A lone arginine stands among the glutamates and aspartates of this helical site, and nearby a phenylalanine and several leucines offer nonpolar surface. The target is an HTH domain-containing protein from Pediococcus, possibly just one domain of it, and the binder is an antibody Fv. All structures and binding effects here are predicted by computation, not measured in a laboratory.

Target sequence: MYKTDLLEKNQQNLFKILEILYLDGNPVTKQSLTKKLKISPATLKRYLEDLNEDVQPLVDENKVEIKIEANTASFKNTQKLCT

Starting Fv: VH: QVQLQESGPGLVAPSQSLSITCTVSGFSFNIGRINWVRQPPGKGLEWLGMINVFGFTYYNSALKSRLSISKDNSKSQVFLKMNSLHTDDTARYYCARRTPFGRMYWGQGTTVTVSS VL: DIVLTQSPASLSASVGETVTITCRASGNINDKLAWYQQKQGKSPQLLVYYADDLADGVPSRFSGSGSGTQYSLKINSLQPDDFGSYYCQHLPPPVTFGGGTKLEIK

This is the structural model for those sequences.
Amino acid sequence: MYKTDLLEKNQQNLFKILEILYLDGNPVTKQSLTKKLKISPATLKRYLEDLNEDVQPLVDENKVEIKIEANTASFKNTQKLCT
Amino acid sequence: QVQLQESGPGLVAPSQSLSITCTVSGFSFNIGRINWVRQPPGKGLEWLGMINVFGFTYYNSALKSRLSISKDNSKSQVFLKMNSLHTDDTARYYCARRTPFGRMYWGQGTTVTVSS
Amino acid sequence: DIVLTQSPASLSASVGETVTITCRASGNINDKLAWYQQKQGKSPQLLVYYADDLADGVPSRFSGSGSGTQYSLKINSLQPDDFGSYYCQHLPPPVTFGGGTKLEIK
């Protein structure tokens, strides 16, 4: 048994991180992400790991570039997508 | 309350194709990650594949040549197709929503019997 | 792909006993392991995720432990409702499951 509200909040936070990284195009500090989302650094690490799993096929196809560094994360679209 | 319901053909002849639909309801505006898992009668769980939030697919390498997963976000549906069926493909087929932190929440499953 | 070797394959126990089921991974999985309970005729239900985090609504007599390649599910004070099959799962794709443990009442 699980609570729907918590699961949807976790999913919303994952999408919020993706939006921030995608729209900004520049490195974003992990501290700003934890502050905006009101989550711990450990929880952010779990979200970033989930995100990396989702985007890995795009990285493998050289369609995007994801960089996770000590203090920052960034997401770049390295080519024009015909989606 | 998020709910998943599988809908499939029940009985299928060998060498034909299987198509199963997973309908997801009770969520926000994104169905998330959807996994397909099967369980032959009296046996364990076998992961078939997943479609992620971007629409990219992952497949069980042993079955990859026969599998196709796709989705229609407007209908909140995910589709599993499996070609070239054998009697060994008889199983209960589940869809499961994978939420962050790896947690999977399962539908009731649908039984598919492959028989002449 | 990570192979999960689950043991024992079957287990008989009496109500009130404590049982432990193990799951060994073919390589380090960094606590990315879940445990599921499947009662006869039902879909799997999440018990534990990230090795030792109890899912909401799961009784505290269930506990997960382990690290690296060795993980366990412990059920204290076994209840009649606990009988069924148990599976471990590696969390990231390609997703793999242990072979299962059938827990039967003695």

Numbering runs sequentially along each chain. Binder residues and swaps carry VH or VL, and residues without a prefix belong to the target.

The first candidate is VH Y58L + VH R103T. The tyrosine hydrogen-bonds to the backbone of E53, and the arginine to N10. It ranks lower than the starting design, and its placement on the target is uncertain. Leucine has no hydroxyl and threonine has little reach, so either swap could cost a hydrogen bond.

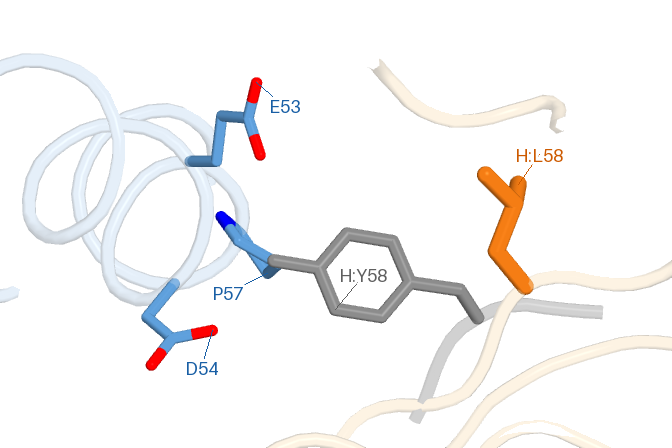
VH Y58L beside E53, D54 and P57, with the old side chain gray, the new one orange and target residues blue. Each close-up shows one of several predicted models, with close polar atoms joined by dashes; the text counts only contacts that most of the models share.

VH F56Y + VL Y50D changes a phenylalanine resting on P57 and L58, and a tyrosine that lies against R46 and hydrogen-bonds to E49. The pair is predicted to be neutral and is not kept. VH Y56 covers the same residues, while VL D50 forms a salt bridge with R46, perhaps offsetting the lost tyrosine contacts.

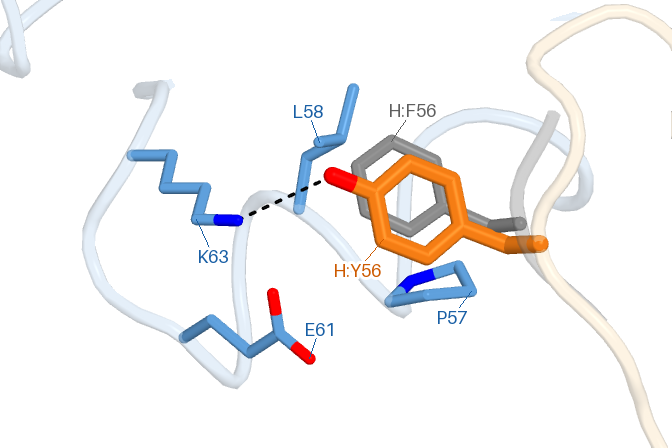
VH F56Y with P57, L58, E61 and K63.

In VH R103Y + VH Y105S, the arginine bonded to N10 is replaced along with a tyrosine touching L7. Computed binding goes down. No reliable pose emerges, so lost support around L7 and N10 is only a possible cause.

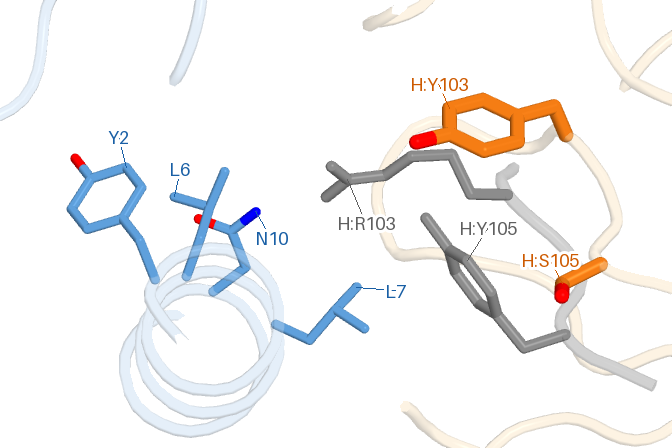
VH R103Y + VH Y105S near Y2, L6, L7 and N10.

VH R33Y + VL Y50V replaces the salt-bridge partner of D54 and the tyrosine serving R46 and E49. This candidate scores below the start, with no dependable model of the complex. Tyrosine cannot supply arginine's charge, and valine's side chain cannot hydrogen-bond, so both may contribute.

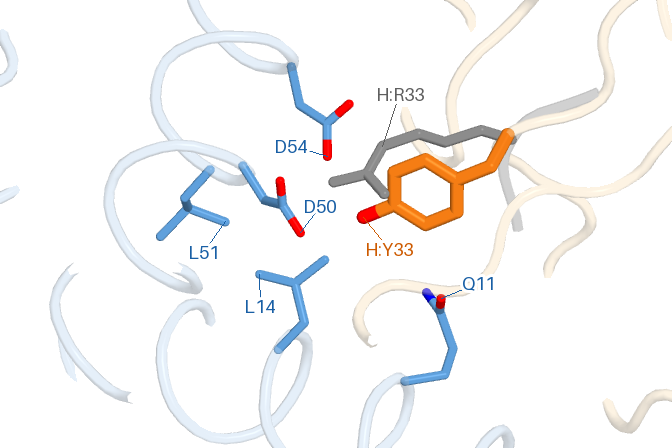
VH R33Y, laid onto the earlier design's pose, with Q11, L14, D50, L51 and D54.

VH F54Y adds a hydroxyl to a ring that contacts L18, D54 and V55. The swap is predicted to strengthen binding, and this candidate becomes the running best. The tyrosine lies against F15 and D54, while VH R33 gains a hydrogen bond to Q11 and VH Q1 a backbone bond to T4. The new hydroxyl has no evident bonding partner, so the benefit may come from reseating the ring where nonpolar and acidic surfaces meet.

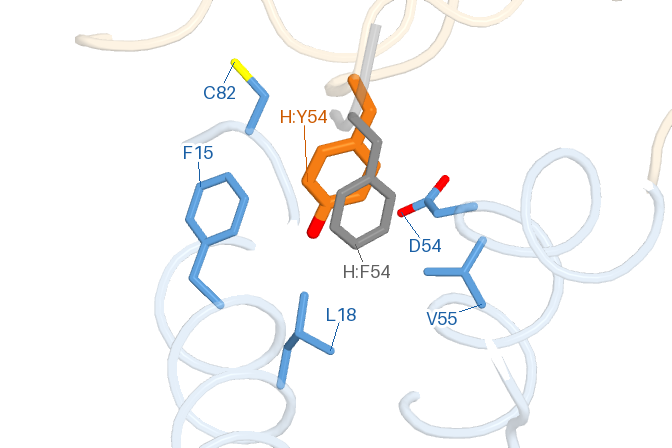
VH F54Y among F15, L18, D54, V55 and C82.

Next comes VH I31L + VH Y58F. The isoleucine has no steady target contact, while the tyrosine bonds to the E53 backbone and leans on P57. The candidate ranks lower than the running best. VH F58 keeps P57 but loses the hydrogen bond, and VH R33 trades Q11 for D50. The missing hydroxyl is a plausible cause, though VH L31 could alter the loop without touching the target.

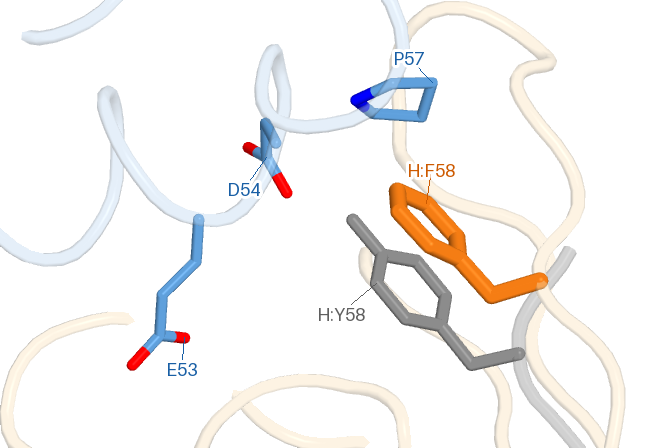
VH Y58F next to E53, D54 and P57.

VH Y58F + VH T99D removes the same hydroxyl and changes a threonine that touches L7. Computed binding drops sharply, and the complex cannot be placed with confidence. Besides the forfeited backbone bond, a carboxylate beside nonpolar L7 and near acidic E8 is probably unwelcome.

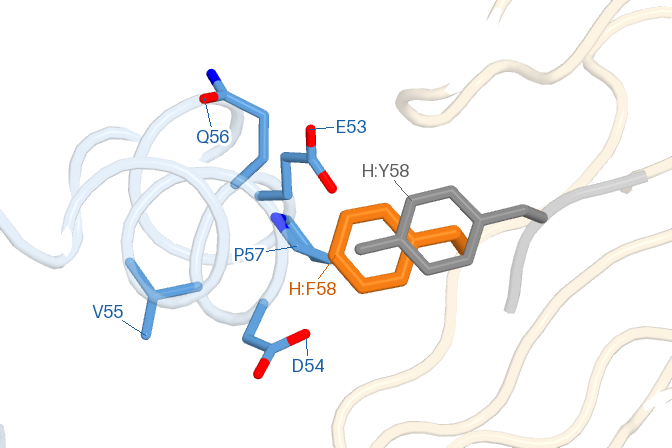
VH Y58F with E53, D54, V55, Q56 and P57.

VH V53K puts lysine in place of a valine that sits against F15. It is predicted to be strongly deleterious and yields no trustworthy pose. Although the site is acidic overall, this spot likely needs a compact nonpolar group, since burying a charge against a phenyl ring can be costly.

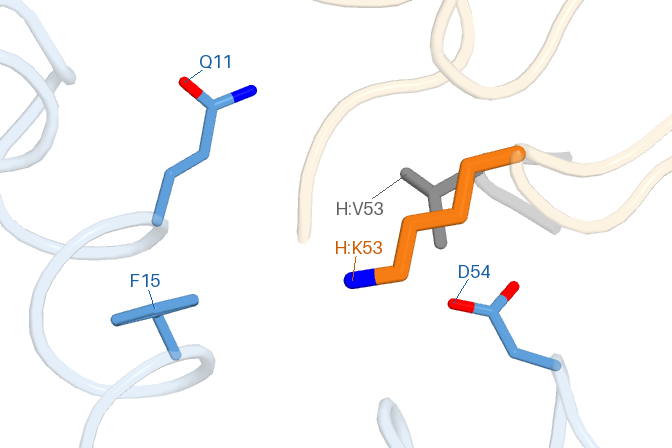
VH V53K near Q11, F15 and D54.

VL Y50E changes only the tyrosine that contacts R46 and E49. The swap is predicted to weaken binding. Glutamate forms a salt bridge with R46 but brings its negative charge close to E49, and repulsion may cancel the gain. The shorter aspartate showed no such approach, although it came paired with another swap.

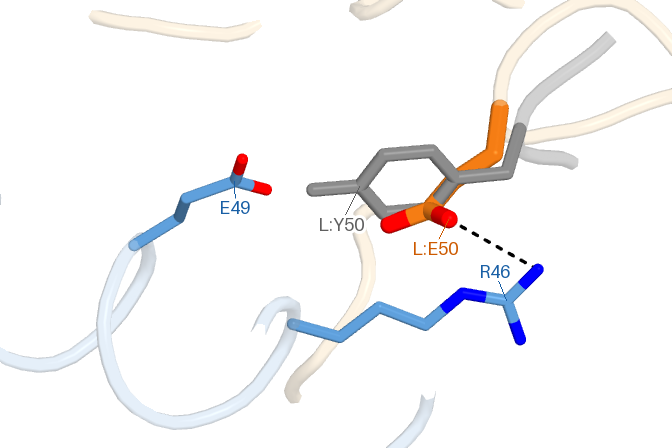
VL Y50E with R46 and E49.

VH V53K + VH P100L replaces the valine on F15 and a proline nestled against N10 and L14. It scores far below the running best, with its position unresolved. The lysine alone already brings a large predicted loss, so little can be learned about the leucine.

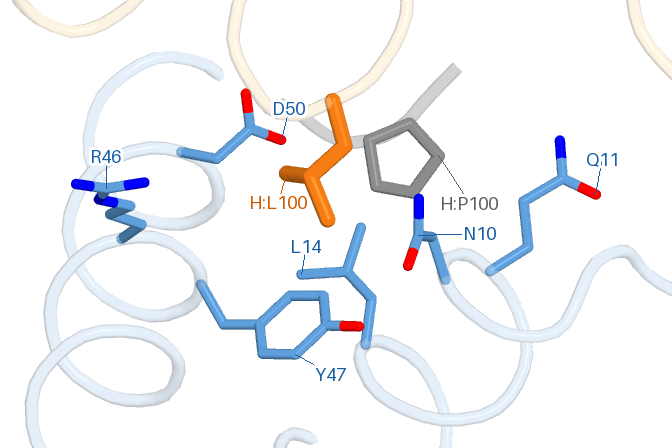
VH P100L among N10, Q11, L14, R46, Y47 and D50.

VH R103M alters an arginine that now only grazes L7 and N10. Computed binding goes down steeply. Methionine makes no steady contact, VH R33 shifts from Q11 to D50, and VH Y58 leaves P57. The arginine's faint contacts do not explain so large an effect. It may shape CDR-H3 or provide helpful charge near an acidic surface.

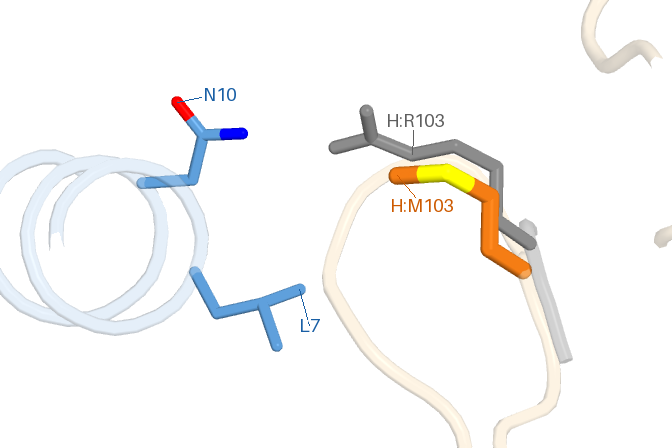
VH R103M beside L7 and N10.

VH F27Q + VH F56L exchanges two phenylalanines, the first touching T4 and the second P57 and L58. The candidate ranks higher, and both swaps join VH Y54 in the new running best. VH Q27 only brushes T4, while VH L56 still covers P57 and L58. The VH F29 backbone gains a hydrogen bond to E8 and VH Y58 gains one to the D54 backbone, though VH Q1 lets go of T4. Smaller side chains may let the loops settle closer, but neither swap can be credited alone.

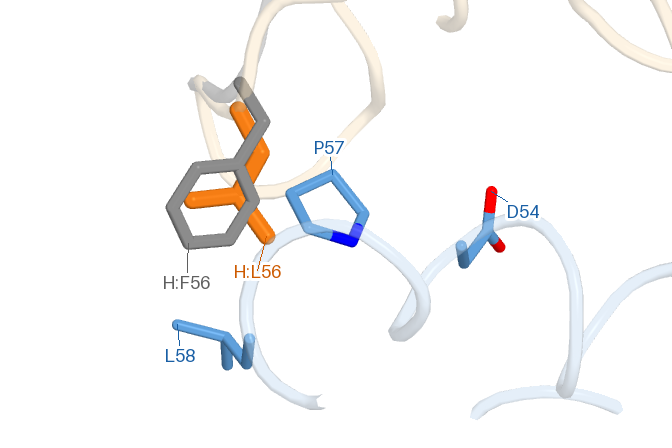
VH F56L with D54, P57 and L58.

VL P93R replaces a CDR-L3 proline that rests on E53. It ranks far lower than the running best. The new residue makes a backbone hydrogen bond with E53, touches Q56 and forms a salt bridge with D60, while VH F29 loses its bond to E8. Proline's rigidity may be worth more than an added peripheral ion pair.

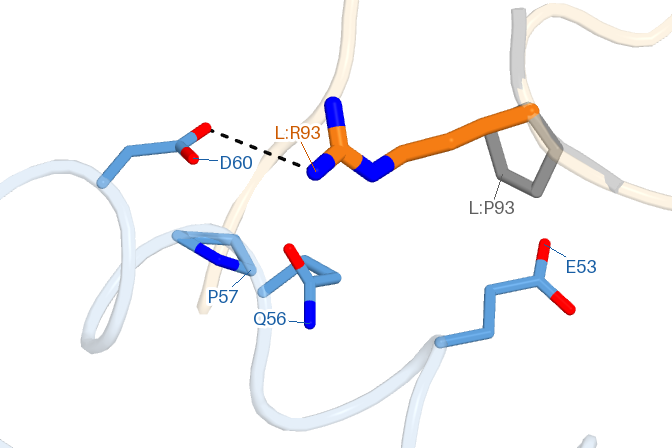
VL P93R near E53, Q56, P57 and D60.

VH T99M lengthens the side chain that touches L7. The swap is predicted to weaken binding greatly. Methionine contacts E8 instead, and VH F29 loses its hold on both E8 and F15. The longer side chain seems to crowd out CDR-H1.

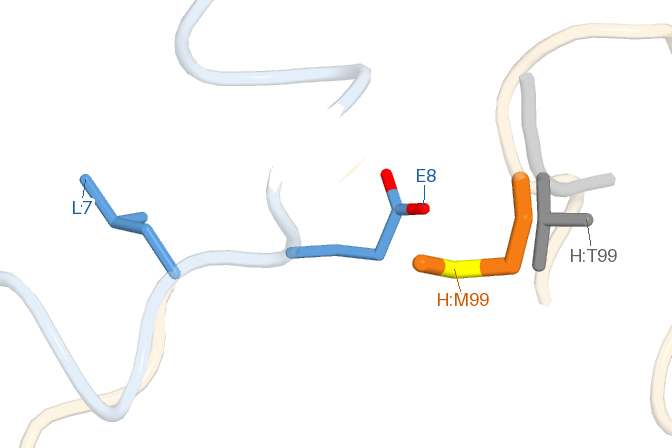
VH T99M beside L7 and E8.

With VL P93N, the proline on E53 becomes a small amide. Computed binding goes down, even though asparagine keeps the contact and adds hydrogen bonding to E53. Since arginine also adds polar contacts here and loses ground, the likely shared cost is the proline's restraint on the loop.

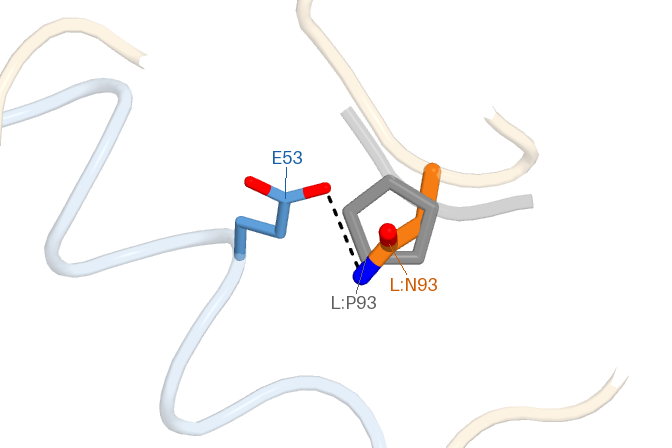
VL P93N with E53.

VH R98S + VH R103K changes the arginine salt-bridged to E53 and the one that lightly touches N10. The pair scores far below the running best. Neither new residue holds a steady contact, and VH R33 again exchanges Q11 for D50. Losing the E53 bridge is a plausible cause, but VH position 103 is sensitive by itself, so whether lysine can stand in there remains open.

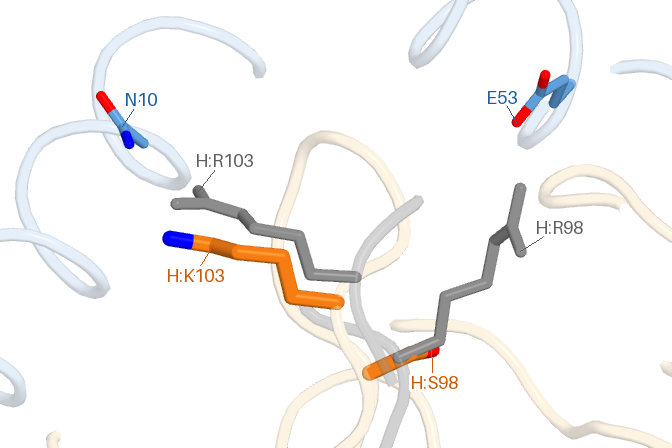
VH R98S + VH R103K near N10 and E53.

VH L56Y + VL D53S replaces the leucine on P57 and L58 and an aspartate salt-bridged to R46. The combination is predicted to be deleterious. Tyrosine keeps the leucine's partners and serine hydrogen-bonds to R46, but VH Y58 loses its bond to the D54 backbone. The missing charge pair, the bulkier ring, or both could be responsible.

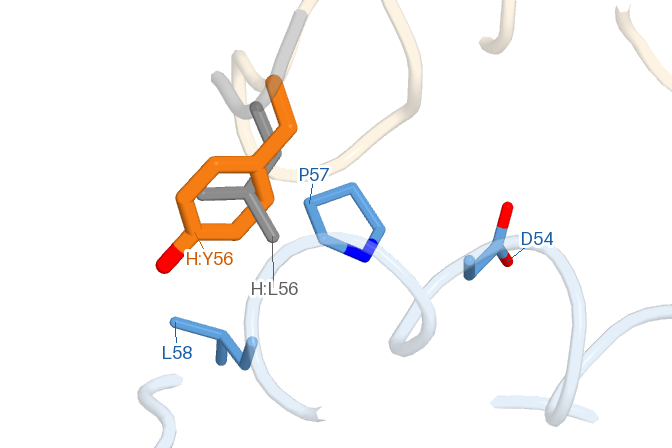
VH L56Y with D54, P57 and L58.

The overall best is VH F27Q + VH F54Y + VH F56L. It ranks far higher than the start, and its predicted interface is moderately confident.

Final Fv: VH: QVQLQESGPGLVAPSQSLSITCTVSGQSFNIGRINWVRQPPGKGLEWLGMINVYGLTYYNSALKSRLSISKDNSKSQVFLKMNSLHTDDTARYYCARRTPFGRMYWGQGTTVTVSS VL: DIVLTQSPASLSASVGETVTITCRASGNINDKLAWYQQKQGKSPQLLVYYADDLADGVPSRFSGSGSGTQYSLKINSLQPDDFGSYYCQHLPPPVTFGGGTKLEIK

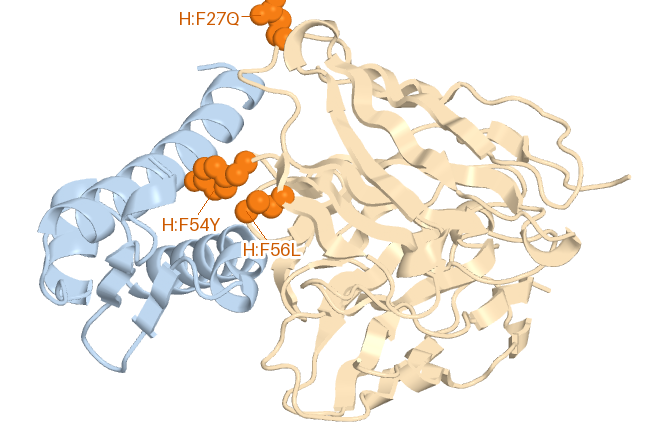
The whole final complex, with the target pale blue, the binder pale orange and side chains that differ from the start as orange spheres.

Against this target, the predictions favor compact nonpolar contact on F15 from VH V53, with tyrosine at VH 54 spanning F15, L18 and D54. They support leucine at VH 56 over P57 and L58, together with glutamine at VH 27, and a tyrosine at VH 58 whose hydroxyl can reach the backbone of E53 and D54.

The modelled acidic stripe is met by arginines, VH R33 at D54 and VH R98 at E53, while R46 is served by VL D53 and by VL Y50, which also bonds to E49. These assignments rest mostly on paired swaps. VH P100 and VH F101 fill the surface around L14 and Y47, though neither is tested alone. The predictions also favor keeping a small uncharged residue at VH 99, arginine at VH 103 and proline at VL 93. They argue against lysine facing F15, glutamate close to E49, bulk that displaces CDR-H1 from E8, and giving up the CDR-L3 proline for extra polar contacts.